# Fitting a minibinder to a HEAT repeat protein

How can a small protein complement a surface that mixes charge with grease? This site on a HEAT repeat domain-containing protein presents acidic side chains, several arginines, and exposed aliphatic and aromatic groups. A partner must accommodate them all in one pose.

Target sequence: MPADLEAVLAVLAGRLGVDPGDPSDEHDRWAVYRDALDDPAHLPDLFDVVALEPLDSISLGIVLHLLGGLPPSERPSWIDRLGNDRSRAYATCRARELAVLQGDSVTALLDDPSVQDSWSDWLQLGLAGSSDERAVLHRLATEGRTKRIRRLASERIRTIEHRGPGTS

Starting binder, 69 residues: SDKIRRELFKKLIRAIEKNDPEATLAYFKAFVKVANPDAVDDYEDMNPGSFNVDDIFDALFEILSEAEQ

Structure prediction before any mutation:
């Protein structure tokens, strides 16, 4: 266990008012990080954690949770903090997918089924829950990668169809 | 129990580190049964052949968020 990480964990736990547990136990470290993720006051400490955390899957989880709330200009520095190429590539894909979820039209992209196959489960789930594009929703209701994605898309279609003629 | 949930979490994280989709999916499904049993059905049709282990991070956040409401 890096001594620097143990020190940052102790600071975070103190600010959160929680017991940090065993710093060599990745479940205990993750519990502290997770509690810190929702308050921007902890971002400087979490930035240090991403570079110090020995498990790449945990450091990736931190970055993925934060990206959507970061100004776009700050996203590259958080991605670059990740210690391996697989994690950086996945987080880079997430940054691109945020633009799709936040307002890009996807109707023309869904005319090619292979484009949907490149989307992460995260993007599919986000579109299933929030899109107003009927073509997107029908595609996800039938071809969404998980049962959860297909269920949410189907429910959203029913919601849109019950709004009445003057709302679409 | 909390002890079983902790051990499943750690096994899941190690399987992700090894980039092992079969182990990752097995431990993830076991973790869901313990941490958020109401979500078990949502993931029943996932399989190792079409699975990216890094997708699990988002599912973990959702499972834990739903359990805590």
């Amino acid at each position: 266990m890096p001594a620097d990480l143990e020190a940052v964990l102790a600071v975070l736990a103190g600010r959160l008012g929680v017991d940090p547990g065993d710093p060599s136990d990745e479940h205990d470290r993750w519990a502290v990080y997770r509690d810190a993720l929702d308050d921007p006051a902890h971002l400087p400490d979490l930035f240090d954690v991403v570079a110090l955390e020995p498990l790449d899957s945990i450091s990736l989880g931190i970055v993925l949770h934060l990206l959507g709330g970061l100004p776009p200009s700050e996203r590259p520095s958080w991605i670059d903090r990740l210690g391996n190429d697989r994690s950086r590539a996945y987080a880079t894909c997430r940054a691109r997918e945020l633009a799709v979820l936040q307002g890009d039209s996807v109707t023309a992209l869904l005319d090619d089924p292979s484009v949907q196959d490149s989307w992460s489960d995260w993007l599919q789930l986000g579109l299933a829950g929030s899109s107003d594009e009927r073509a997107v929703l029908h595609r996800l209701a039938t071809e969404g990668r998980t049962k959860r994605i297909r269920r949410l898309a189907s429910e959203r279609i029913r919601t849109i169809e019950h709004r009445g003629p003057g709302t679409s | 129990s909390d002890k079983i949930r902790r051990e499943l979490f750690k096994k899941l994280i190690r399987a992700i580190e090894k980039n092992d989709p079969e182990a990752t999916l097995a431990y993830f499904k076991a973790f869901v049964k313990v941490a958020n049993p109401d979500a078990v059905d949502d993931y029943e049709d996932m399989n190792p052949g079409s699975f990216n282990v890094d997708d699990i991070f988002d599912a973990l956040f959702e499972i834990l968020s739903e359990a805590e409401q």

All structures and rankings here come from prediction, and none has been checked by experiment. Each candidate adds binder mutations to the running best and is compared with it.

## 1. How does Ile13Tyr + Asn19Gln, in helix 1 and the following loop, fare?

It ranks far lower. Ile13 packs against the target's Ile58; tyrosine also reaches Leu55 and Ser57, but neighboring binder residues lose their packing there, perhaps crowded out. Gln19 gives up contact with the target's Arg86.

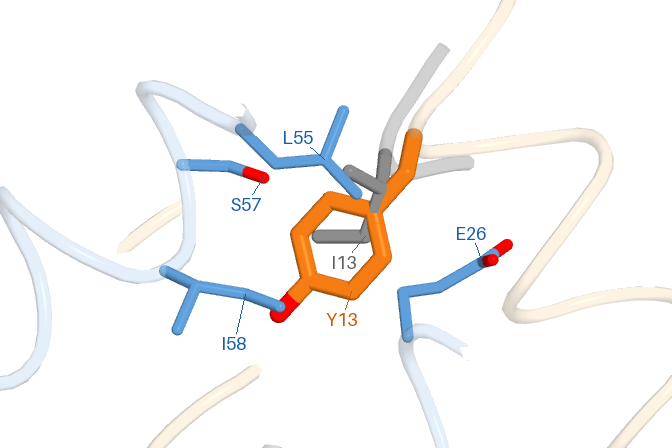
Ile13Tyr beside target Leu55, Ser57 and Ile58, with the old side chain gray, the new one orange and target residues blue. Dashes in these pictures mark polar contacts in a single prediction; some don't hold up in repeat predictions, and the text doesn't count them.

## 2. What about Lys10Glu + Asn19Ser in the same region?

This candidate also ranks far worse. Lys10 forms a salt bridge with the target's Asp25, so glutamate plausibly turns attraction into repulsion. Ser19 also loses the target's Arg86, and the two effects cannot be separated.

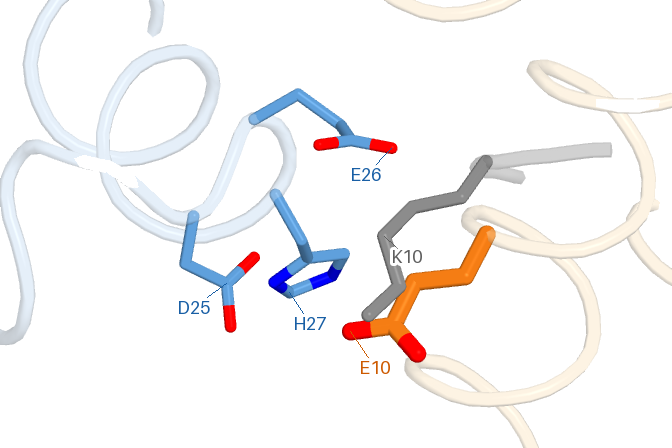
Lys10Glu near target Asp25, Glu26 and His27.

## 3. What follows from Met46Lys in a loop + Val53Glu + Phe61Asn in helix 4?

The combination is predicted to be severely damaging, and no reliable binding arrangement emerges. Met46 originally rests on the target's Thr146, Val53 grazes Arg86, and Phe61 lies against Trp30, Leu37 and His65. Making all three polar may disrupt hydrophobic packing or the binder's fold.

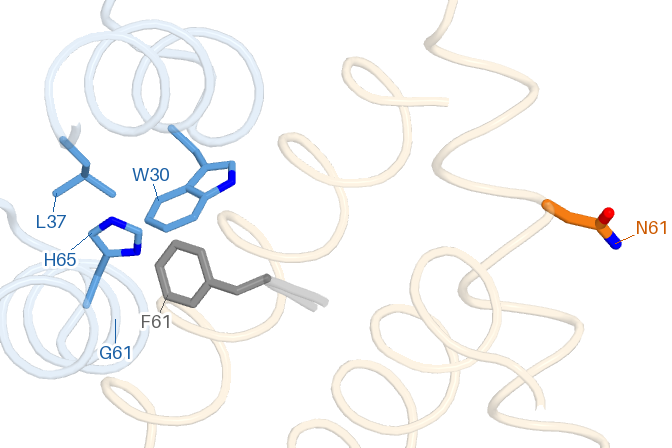
Phe61Asn, laid onto the earlier pose, near target Trp30, Leu37 and His65.

## 4. How does Ile16Val in helix 1 + Asp54Leu + Glu62Gln in helix 4 rank?

It ranks higher and becomes the running best. Leu54 trades a salt bridge with the target's Arg86 for packing against it, while still touching Leu60 and Tyr90, neighbors that plausibly suit a nonpolar residue. Val16 keeps its predecessor's contacts, and Gln62 surrenders a salt bridge to the target's Arg148. No mutation can take sole credit.

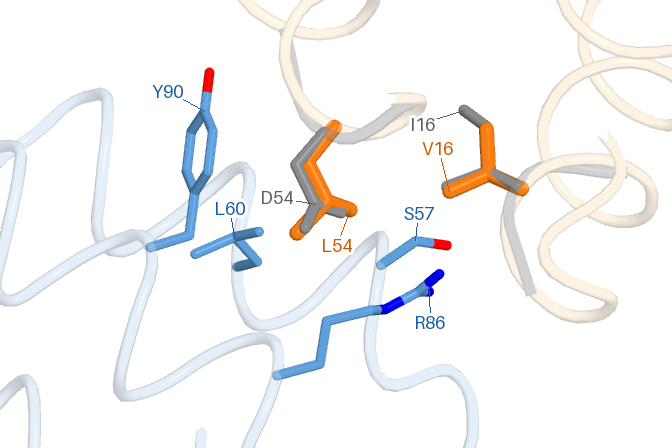
Asp54Leu and Ile16Val with target Ser57, Leu60, Arg86 and Tyr90.

## 5. What does Glu44Met in a loop + Leu54Met + Glu68Asn in helix 4 do?

These mutations are expected to hurt. Met54 touches the same partners as leucine, but Met44 and Asn68 abandon salt bridges to the target's Lys147 and Arg34, respectively. Lost charge pairing is one possible cause.

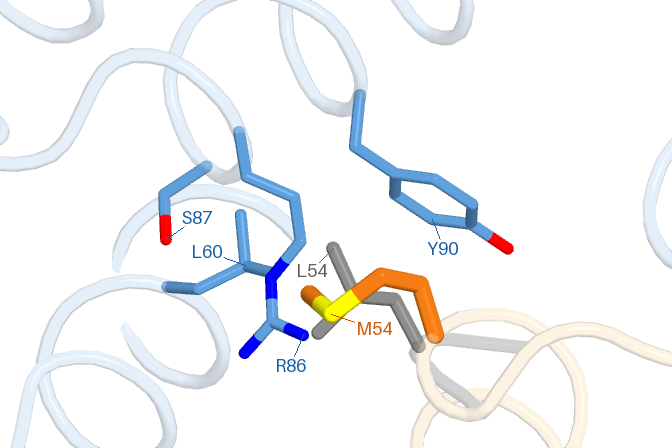
Leu54Met among target Leu60, Arg86 and Tyr90.

## 6. Where does Phe9Met in helix 1 + Asp58Tyr in helix 4 land?

It lands far lower in the ranking. Met9 still packs against the target's His27 and Trp30, though without an aromatic face. Tyr58 reaches the target's Trp122 and Leu125 but forfeits the salt bridge to Arg94, which the new packing may not repay.

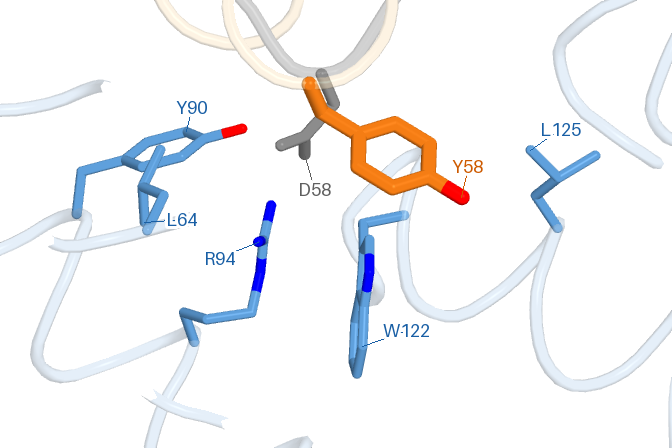
Asp58Tyr near target Arg94, Trp122 and Leu125.

## 7. What is the effect of Phe51Tyr in a loop + Asp55Glu in helix 4?

The pair is predicted to be advantageous and is carried forward. Tyr51 keeps the packing on the target's Arg145 and adds a hydrogen bond to Asp121, as its hydroxyl allows. Glu55 retains a salt bridge to Arg145 but releases the target's Tyr90, which now hydrogen-bonds to binder Asp58. This reorganized polar network may explain the gain.

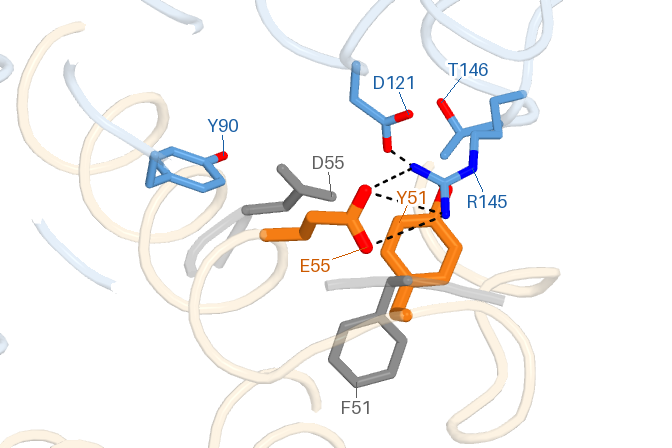
Phe51Tyr and Asp55Glu with target Tyr90, Asp121 and Arg145.

## 8. How does Arg6Tyr + Asp42Asn + Glu68Lys, across helices 1, 3 and 4, compare?

It ranks worse. Tyr6 replaces salt bridges to the target's Asp25 and Asp28 with a hydrogen bond to Asp25. Asn42 loses bridges to the target's Arg148 and Arg151, while Lys68 switches from the target's Arg34 to Asp38. The net loss of charge pairs probably matters.

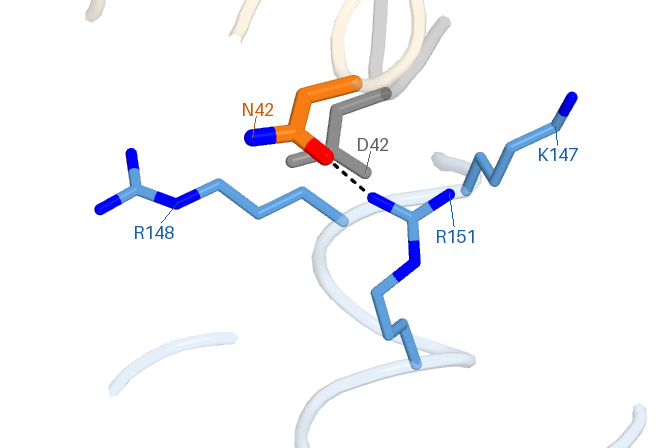
Asp42Asn beside target Arg148 and Arg151.

## 9. What happens with Glu44Ala, in the loop after helix 3?

The ranking barely moves, so the running best stays. Glu44 only brushes the target's Lys147 in this design, and alanine makes no lasting contact. The acid appears dispensable, hinting that candidate 5 suffers for other reasons.

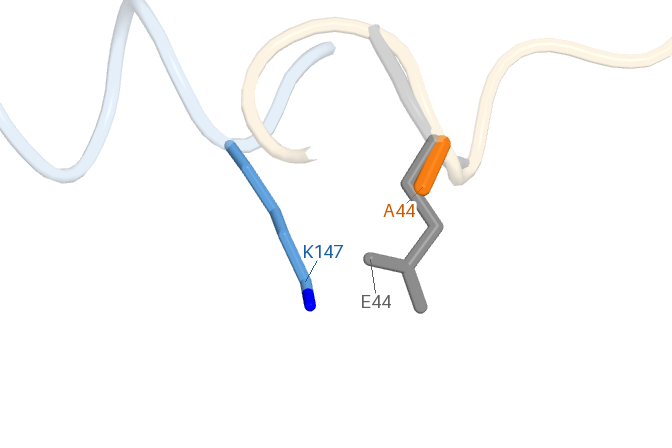
Glu44Ala near target Lys147.

## 10. How does Lys10Gly in helix 1 + Phe61Tyr in helix 4 perform?

It ranks lower. Tyr61 preserves packing on the target's Trp30 and Gly61 and adds His65. Gly10 loses the salt bridge to the target's Asp25 and may loosen the helix, making it the likelier, though unproven, cause.

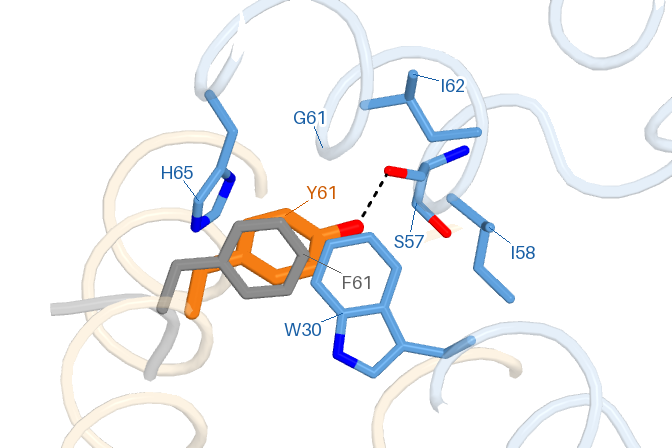
Phe61Tyr with target Trp30, Gly61 and His65.

## 11. What does the loop mutation Asn19Gln do alone?

It is predicted to be tolerated, with no real gain, and is not kept. Either amide hydrogen-bonds to the target's Arg86, and glutamine adds some packing. This points toward Ile13Tyr as the trouble in candidate 1, although the background differs.

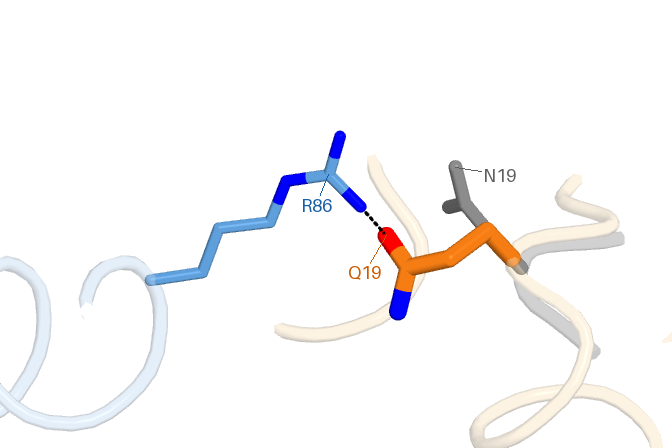
Asn19Gln beside target Arg86.

## 12. And Asp58Ser, in helix 4?

Serine is expected to hurt. Aspartate pairs with the target's Arg94 and hydrogen-bonds to Tyr90, whereas serine manages only a hydrogen bond to Arg94. Together with candidate 6, this suggests the negative charge matters.

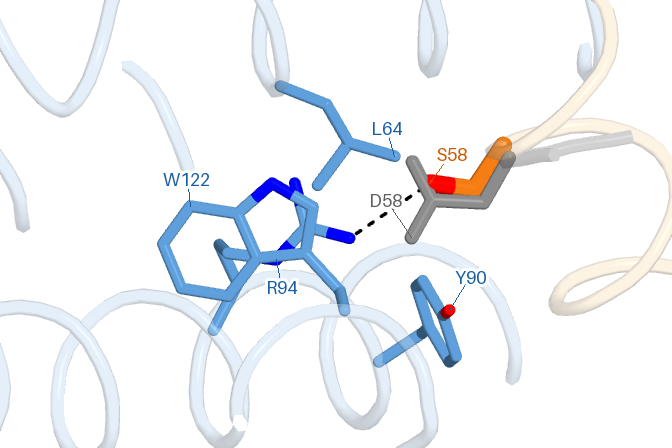
Asp58Ser with target Tyr90 and Arg94.

## 13. What comes of Asp42Met, in helix 3?

The candidate ranks worse. Methionine packs against the target's Arg148 and Arg151 but loses both salt bridges and the backbone hydrogen bond to Arg148. Binder Asp41 picks up Arg151, apparently without compensating.

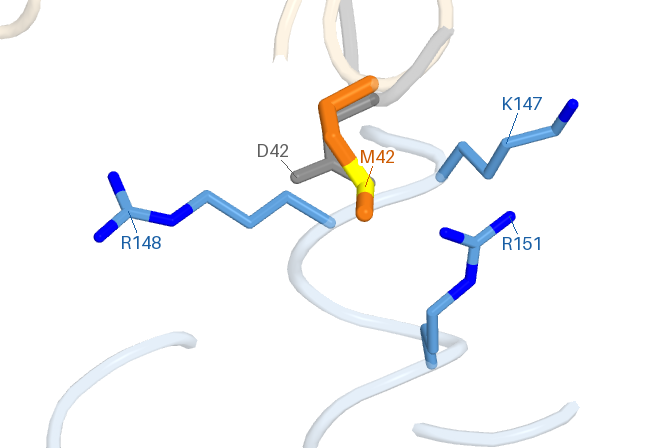
Asp42Met against target Arg148 and Arg151.

## 14. How does Phe9Tyr in helix 1 + Leu54Ile + Glu55Arg in helix 4 turn out?

It ranks far lower, with no dependable pose. Arg55 would put a positive charge where glutamate pairs with the target's Arg145. The other mutations could disturb packing on the target's His27 and Trp30, or Leu60 and Tyr90, so the cause remains uncertain.

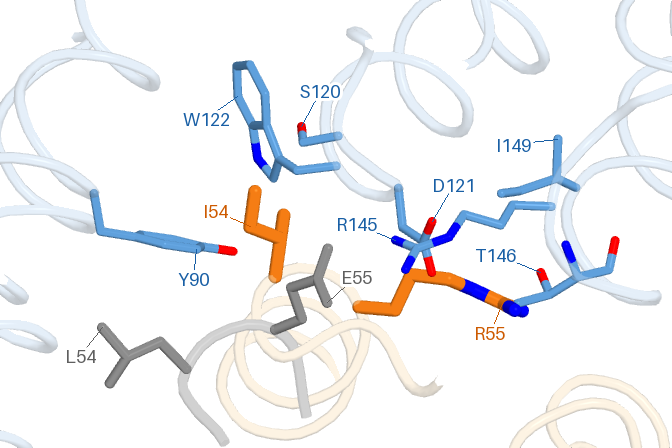
Leu54Ile and Glu55Arg, laid onto the earlier pose, near target Tyr90 and Arg145.

## 15. Where does Asp41Glu, in helix 3, rank?

It ranks about level and is set aside. The longer acid loses the salt bridge to the target's Lys147, while binder Glu44 now packs against that lysine. This particular pairing seems to matter little.

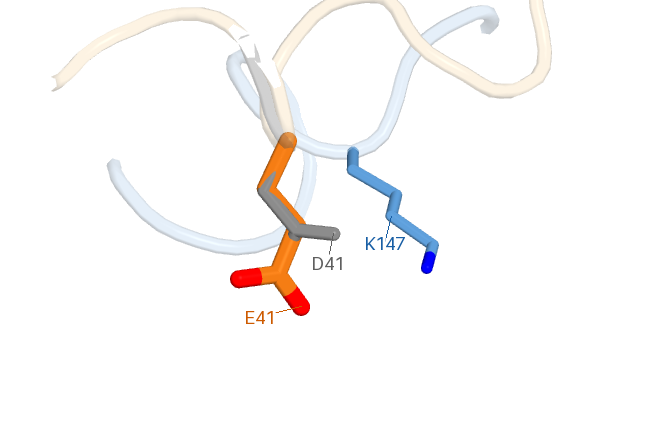
Asp41Glu near target Lys147.

## 16. What results from Glu17His in helix 1 + Asp42Met in helix 3?

The pair is predicted to be very damaging. His17 keeps contact with the target's Leu55 and the Asp56 backbone but loses the hydrogen bonds to Ser57. Met42 again sheds its salt bridges. Since Asp42Met alone costs less, histidine probably adds harm, despite removing an acid near the target's Asp56.

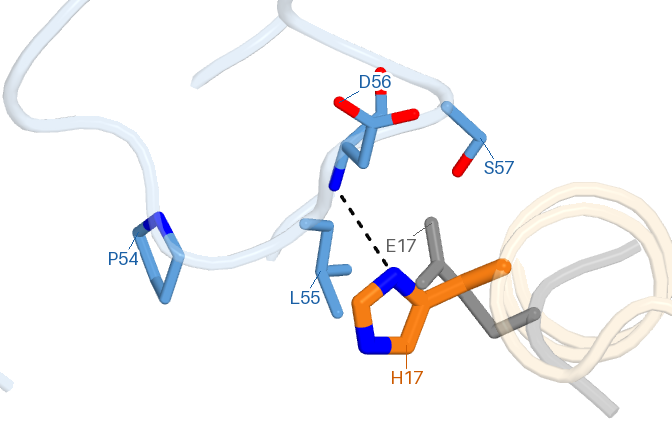
Glu17His with target Leu55, Asp56 and Ser57.

## 17. How does Phe57Leu, in helix 4, fare?

It ranks better and is kept. Leucine still packs on the target's Ser57 but no longer on Gly61. Elsewhere, binder Phe9, Lys10 and Met46 gain packing on the target's Glu26, Asp25 and Thr146, respectively. The smaller side chain may let the binder settle, though the local contacts do not explain the gain.

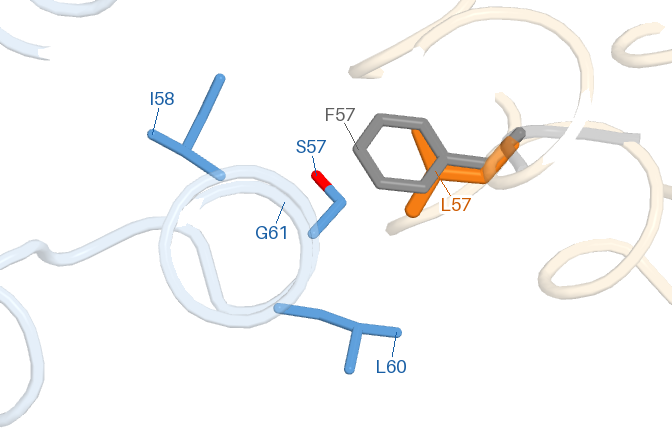
Phe57Leu near target Ser57 and Gly61.

## What this target wants

The best design overall carries Ile16Val + Phe51Tyr + Asp54Leu + Asp55Glu + Phe57Leu + Glu62Gln. It ranks far higher than the start, with a confidently predicted interface.

Final sequence: SDKIRRELFKKLIRAVEKNDPEATLAYFKAFVKVANPDAVDDYEDMNPGSYNVLEILDALFQILSEAEQ

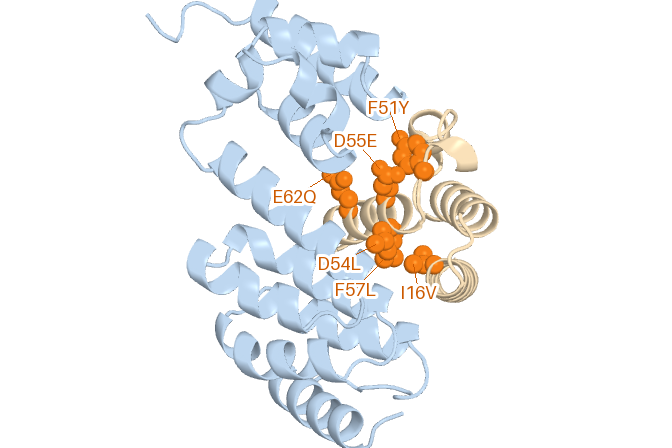
The final complex, with the target pale blue, the binder pale orange and side chains that differ from the start as orange spheres.

The predictions favor matching charge patch by patch. Binder Asp42, facing the target's Arg148 and Arg151, and Asp58, facing Arg94, have the clearest support from single mutations. Grouped mutations suggest keeping binder Arg6 and Lys10 positive by the target's Asp25, Glu55 acidic by Arg145, and Glu17 available to hydrogen-bond with Ser57.

For packing, they favor leucine over phenylalanine at binder position 57. Less certainly, they favor Leu54 against the target's Leu60 and Tyr90, Ile13 against Ile58, phenylalanines at 9 and 61 against Trp30, and Tyr51 bonding to Asp121.

Binder positions 19, 41 and 44 accept the substitutions tried singly. The changes to avoid, by these predictions, are neutralizing Asp42 or Asp58, placing like charges together, adding bulk at position 13, and making several hydrophobic positions polar at once.